User: Which surface of the target does this nanobody cover? The target is an SH3b domain-containing protein from Desulfobacter hydrogenophilus.

Target: MVVAPPTLIAAQQNNELRTVTCKGEVAVAADTLNVRSGPGMAFKVTNLAYKGENLKIYQESDGWIYVELPSGKLGWVDKKFTRNIDQSPVG

Starting nanobody: QVQLVESGGGLVQAGGTLKLSCAASGSTDDILEMAWYRQAPGKQRELVASIVNGEVRRYADSVKGRFTISKDNAENTLYLRMNSLKPEDTAVYYCKAVGVPGNQPVDYWGQGTQVTVSS

Predicted starting complex, target first:
């Protein structure tokens, strides 16, 4: 098992330079949820997420969250179509 | 504008195999998702399988391991290979595409192809 930090990538040499720290997770509550290139309805839909998929949160802007899909793809979703995952579920 | 034409449906015995095709034409460069849905008599339409951005994203639990979705990008044709068919797979199968010609997605649907699985 590789123990390298999941938030650090060799991005300085390949593409975007960023440090990402997961700030939590939500689940998709809508049957399908548009994933957009930016935080708002004016931004193009670039991907879709499906009900029940868990999304890792990296940023939030005015009701939109920047998330990672289970596939590893990134984008912005409208937070109101997600639901909180109990991060420490108890039986 | 996208047009979708399904084919390959028919009558097959339980345990049999069918391959459905959905040919897409028109403004196909903006297609984000292609998917198969089905609607059995008296039931709501349900997602069977989908491809988003060229990657298989979902199979309904009832078809996992039996159905395979694929797409030929050169022919703009979506396929559904259905193995080990059961009577409960009997339905009209619809092809769906989601296009993004602007900022809002647009749904396109085919006319459907009947699949009937006899006992």

Reply: It covers the target stretch from Met41 to Glu53, plus Arg36 and Lys73, mainly using its three binding loops, CDR1 to CDR3. Numbering is sequential along each chain and follows no antibody scheme. All structures and binding effects here are computed, with nothing measured.

User: Does binding get worse or better with Gly99→Ala in the binder?

Reply: Much better, the predictions say, so this mutant becomes the parent, the design that further changes build on. Neither residue at this CDR3 position steadily touches the target. Nearby, the backbones of binder Val100 and Gly102 gain hydrogen bonds to target Lys44, while binder Asn103 loses one to target Arg36. Alanine may restrict the loop to a useful shape.

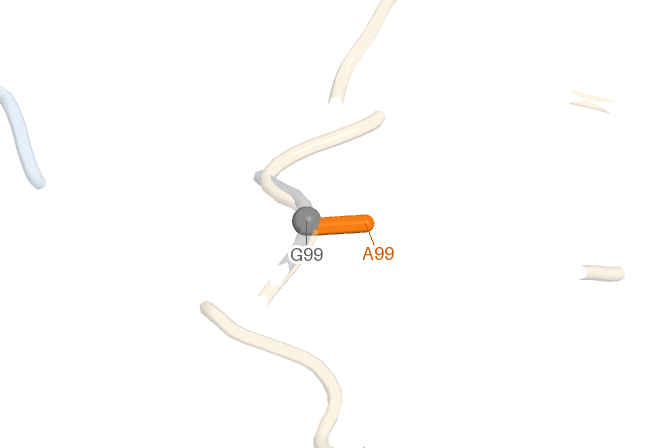
Gly99→Ala is shown without target residues; in close-ups, old side chains are gray, new ones orange and any target residues blue. In every panel, a dashed line is a polar contact in that particular model; the text counts only contacts that most of the models share.

User: Evaluate the effect of Leu32→Met, Asn53→Ser and Arg57→Ser on affinity.

Reply: Predicted affinity falls sharply, and the parent stays. In the parent, Leu32 of CDR1 rests against the target's Thr46–Leu48 strand, while Asn53 and Arg57 of CDR2 hydrogen-bond to it. Serines may be too short to reach, but the mutant cannot be placed reliably and no single change can be blamed.

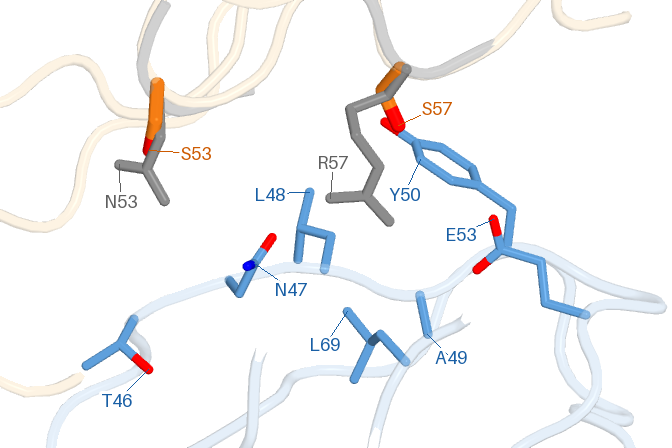
Arg57→Ser and Asn53→Ser are overlaid on the parent's pose near target Thr46, Asn47, Tyr50 and Glu53.

User: True or false: Asn103→Val makes the binder weaker.

Reply: True, it is predicted to be much weaker and is dropped. Asn103 in CDR3 hydrogen-bonds to the backbone of target Ala42 and pairs its own backbone with target Val45. Valine's side chain cannot hydrogen-bond, which may matter in this parent, though no dependable structure of the mutant shows that.

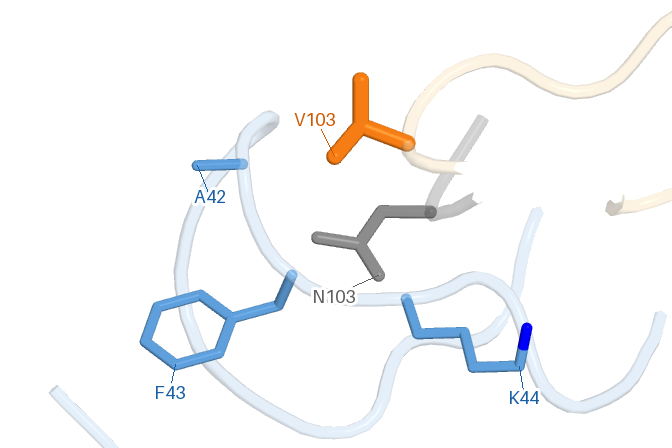
Asn103→Val is overlaid on the parent's pose beside target Ala42, Phe43 and Lys44.

User: Do Val52→Asn, Pro101→Val and Asn103→Val together make a better or a worse binder?

Reply: A better binder, by prediction, and the new parent. In CDR2, Val52 only leaned on target Tyr50, whereas Asn52 also hydrogen-bonds to it and to the backbone of target Leu48. Binder Val103 lies against target Phe43 and Lys44 and keeps the backbone pairing, while position 101 still has no steady contact. Since Asn103→Val fares badly alone, one or both companions apparently offset or alter its effect.

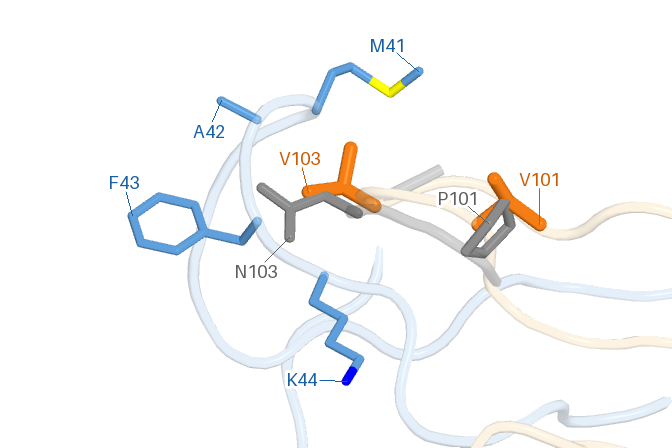
Asn103→Val and Pro101→Val are shown with target Met41 through Lys44.

User: Is binding worse or better with Arg57→Ile?

Reply: Most likely neither, as predicted binding is about the same. In this parent, binder Arg57 no longer holds the target steadily, and isoleucine does not either, which probably explains the tolerance. The parent keeps arginine.

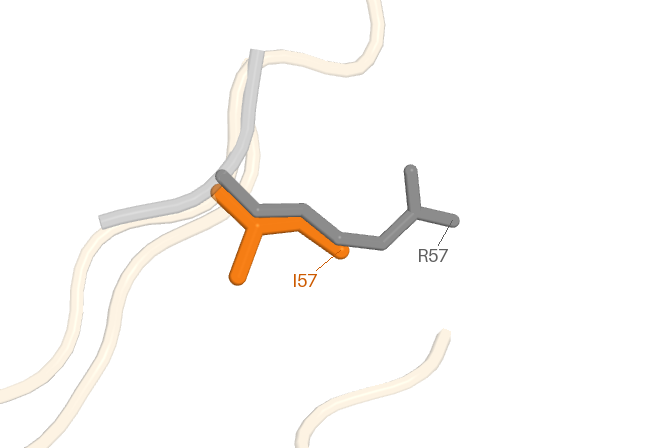
Arg57→Ile is shown with no target residue near enough to draw.

User: What do Val98→Leu, Gln104→Asp and Asp107→Pro do to affinity?

Reply: Computed affinity increases, and all three CDR3 changes carry forward. Gln104's hydrogen bond to target Arg36 becomes a salt bridge from Asp104, a natural match for that positive side chain. Position 98 still only grazes target Leu48, and position 107 has no steady contact. Binder Arg58 also gains a salt bridge to target Asp31. The charge pairs plausibly help, but no change is isolated.

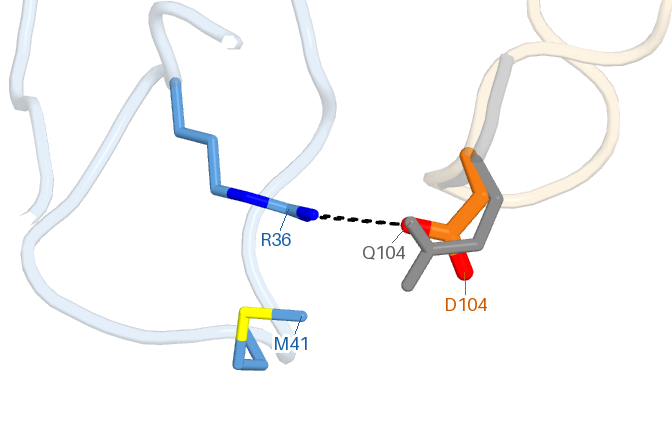
Gln104→Asp is shown with target Arg36 and Met41.

User: True or false: Asp30→Ala, Leu32→Tyr and Asp104→Pro weaken binding.

Reply: True, modelled binding is far weaker, so the parent stands. The changes remove the negative charges that pair with target Lys44 and Arg36, and put a bulky ring where binder Leu32 fits against target Val45, Thr46 and Leu48. Any of these could hurt, and the mutant's placement is too uncertain to say which.

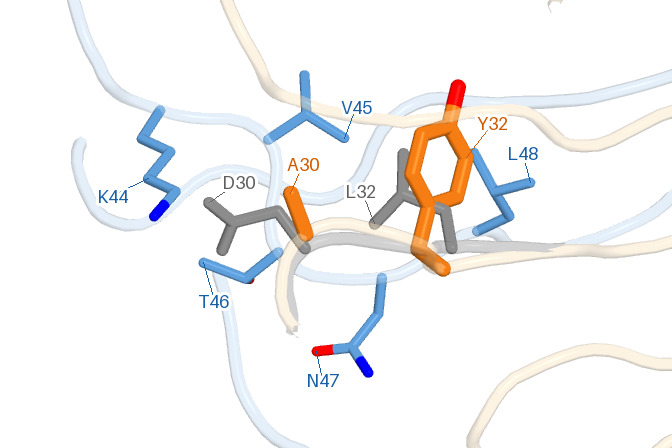
Leu32→Tyr and Asp30→Ala are overlaid on the parent's pose along target Lys44 through Leu48.

User: Assess whether Asn53→Asp gives a better or a worse binder.

Reply: A worse binder is predicted, so asparagine stays. It hydrogen-bonds to target Asn47 and the backbone of target Thr46, whereas aspartate merely brushes target Lys73. The two are similar in size, so the site probably needs the amide's hydrogen-bond donor, which aspartate lacks.

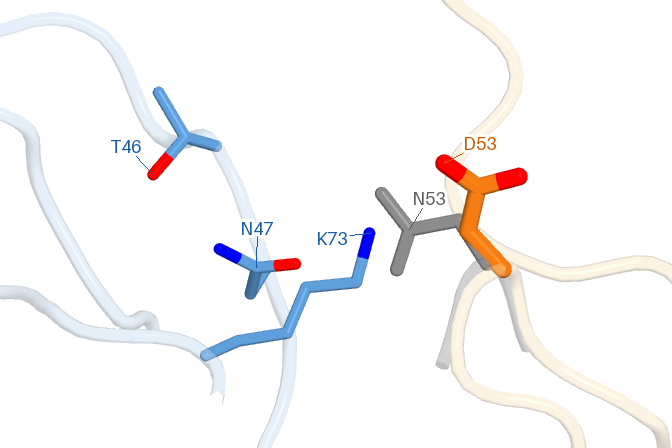
Asn53→Asp is shown with target Thr46, Asn47 and Lys73.

User: Does binding get worse or better with Leu98→Val, Asp104→Lys and Pro105→Arg?

Reply: Much worse, by prediction, and none is kept. Lysine gives up the salt bridge to target Arg36, whose like charge may repel it. Binder Arg105 hydrogen-bonds to target Asn34 instead of sitting on target Val45 as proline does. Binder Asp30 also loses its salt bridge and binder Val103 its backbone pairing, suggesting a wider disturbance.

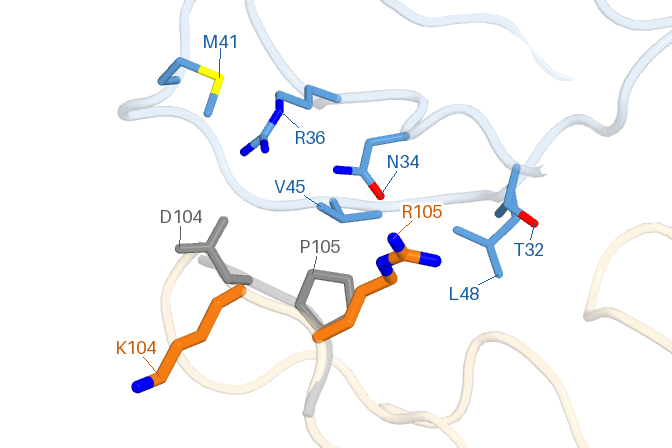
Pro105→Arg and Asp104→Lys are shown near target Asn34, Arg36 and Val45.

User: Evaluate the effect of Val100→Lys on affinity.

Reply: Expected affinity drops steeply, so valine remains. This CDR3 residue nestles against target Lys44 and Val45, while lysine only skims target Val45 and Thr46. The salt bridge from binder Asp30 to target Lys44 disappears too. A long, positive side chain probably suits this snug spot beside another lysine poorly.

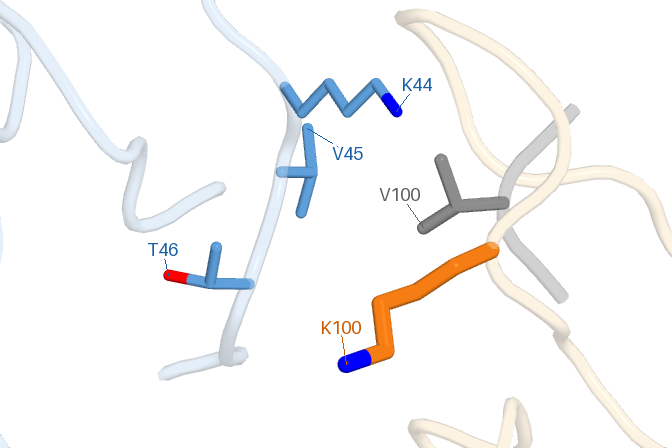
Val100→Lys is shown with target Lys44, Val45 and Thr46.

User: True or false: Leu32→Ala, Asn52→Leu and Asn53→Arg make a weaker binder.

Reply: True, it is computed to be far weaker and is set aside. The nanobody moves to a different pose, with these residues near target Thr7, Leu8 and Ile9. Shrinking the leucine while replacing both hydrogen-bonding asparagines likely leaves too little grip on target Val45 through Tyr50.

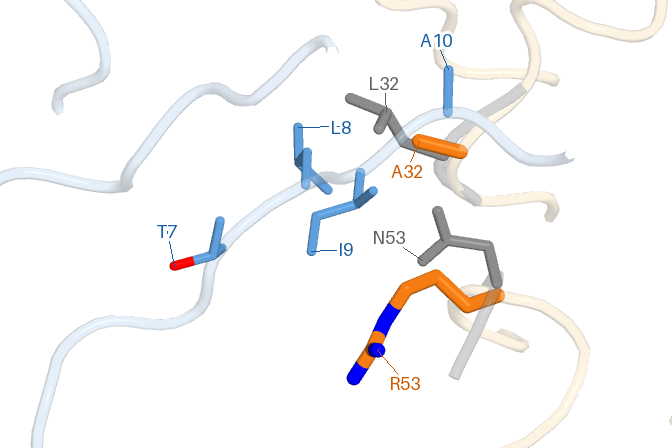
Leu32→Ala and Asn53→Arg are shown near target Thr7 through Ala10, with the parent overlaid on the mutant's pose.

User: Is the binder better or worse with Asn52→Gln, Asn53→Asp and Val103→Leu?

Reply: Far worse in the predictions, leaving the parent in place. Binder Gln52 still hydrogen-bonds to target Tyr50 but no longer lies against it, and binder Leu103 loses touch with target Phe43. Binder Asp53 trades the asparagine's hydrogen bonds for a salt bridge to target Lys73. That change is harmful alone, and the two longer side chains may add to the cost.

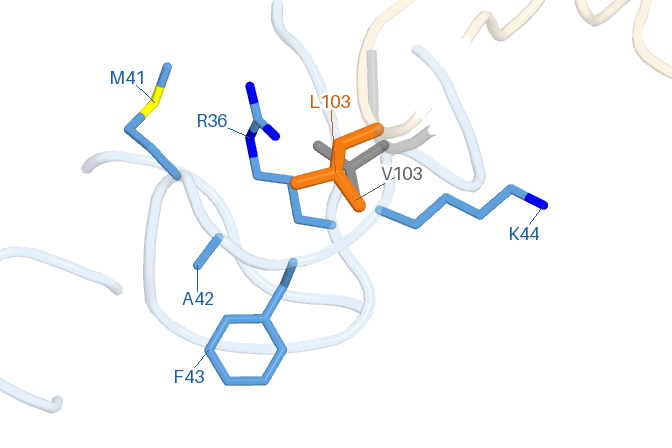
Val103→Leu is shown with target Arg36 and Met41 through Lys44.

User: Does Pro105→Val make binding worse or better?

Reply: Much worse, as modelled, so proline stays. Both residues touch target Val45, but with valine, binder Asp30 and Val100 lose their contacts with target Lys44, and binder Asn53 its bond to target Asn47. Proline's ring may hold CDR3 in a shape that supports the wider interface.

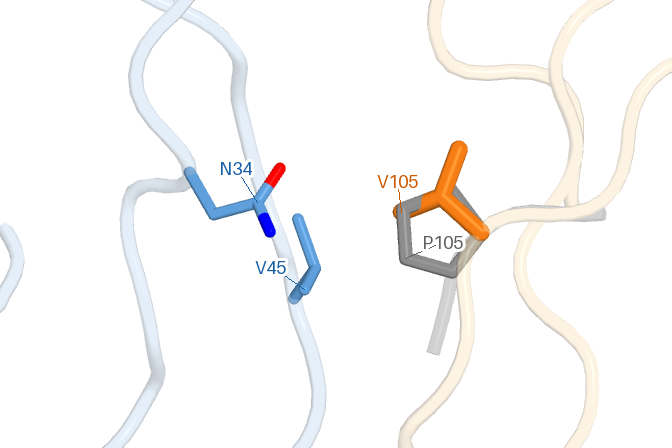
Pro105→Val is shown with target Asn34 and Val45.

User: How does Arg58→Met affect affinity?

Reply: Predicted affinity decreases greatly, and the change is discarded. Arg58 in CDR2 pairs with target Asp31 and lies along target Tyr50. Uncharged methionine keeps neither contact, and binder Asn53 loses its hydrogen bonds too, so the arginine seems to anchor this loop.

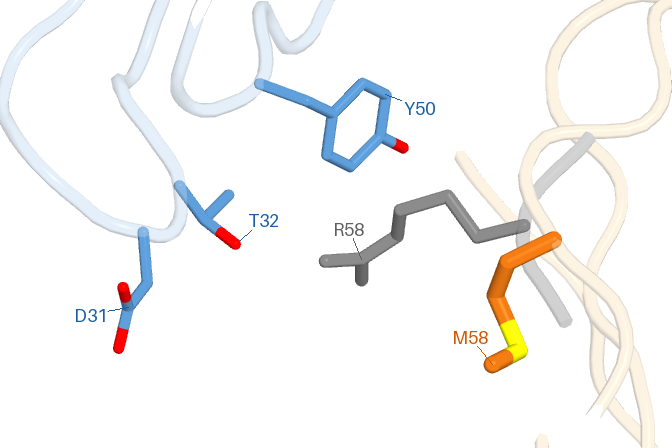
Arg58→Met is shown with target Asp31, Thr32 and Tyr50.

User: True or false: Pro105→Thr weakens the binder.

Reply: True, weaker binding is expected, and the parent is unchanged. Threonine still meets target Val45, yet binder Val103 loses its backbone pairing there, and binder Asp30 and Val100 again let go of target Lys44. This too suggests that proline's backbone constraint matters beyond its direct contact.

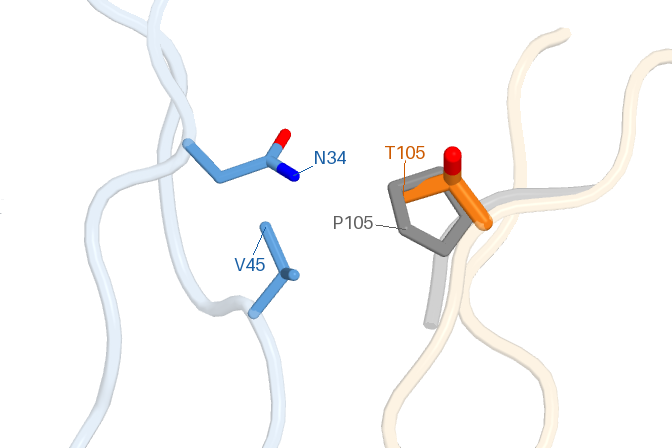
Pro105→Thr is shown with target Asn34 and Val45.

User: Assess whether Asp30→Leu, Arg58→Lys and Gly102→Pro give a better or a worse binder.

Reply: A far worse one is predicted, and it is not kept. Leucine cannot form a salt bridge with target Lys44, lysine may not reproduce arginine's hold on target Asp31 and Tyr50, and proline could distort CDR3 where glycine grazes target Lys44. Without a trustworthy structure of this mutant, these remain guesses.

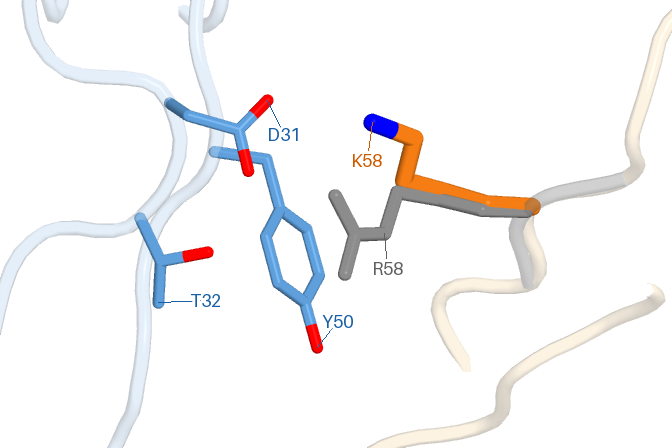
Arg58→Lys is overlaid on the parent's pose near target Asp31, Thr32 and Tyr50.

User: Which design is best overall?

Reply: The current parent, predicted to bind far better than the start, with a confidently modelled interface. It carries Val52→Asn, Val98→Leu, Gly99→Ala, Pro101→Val, Asn103→Val, Gln104→Asp and Asp107→Pro.

Its sequence: QVQLVESGGGLVQAGGTLKLSCAASGSTDDILEMAWYRQAPGKQRELVASINNGEVRRYADSVKGRFTISKDNAENTLYLRMNSLKPEDTAVYYCKALAVVGVDPVPYWGQGTQVTVSS

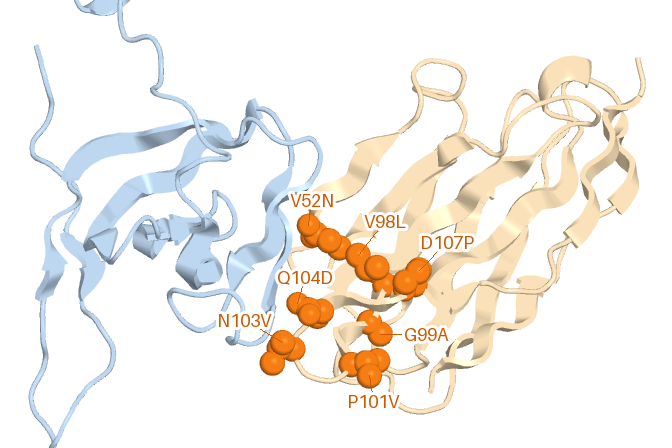
The whole final complex is shown with the target pale blue, the binder pale orange and side chains that differ from the start as orange spheres.

User: What does this target want from a binder?

Reply: The predictions favor modest-sized nonpolar side chains along target Ala42 to Leu48, supplied by binder Leu32, Val100, Pro105 and Val103, the last only alongside its companion changes. They favor amides at binder positions 52 and 53, hydrogen-bonding to target Tyr50, Thr46 and Asn47. Around these sit complementary charges: binder Asp30 with target Lys44, binder Arg58 with target Asp31, and binder Asp104 with target Arg36. CDR3 shape appears important too, with alanine preferred over glycine at 99 despite having no steady contact.

They disfavor aspartate at binder position 53, lysine at 100, methionine at 58, every replacement tried for Pro105, and combinations that remove those salt bridges.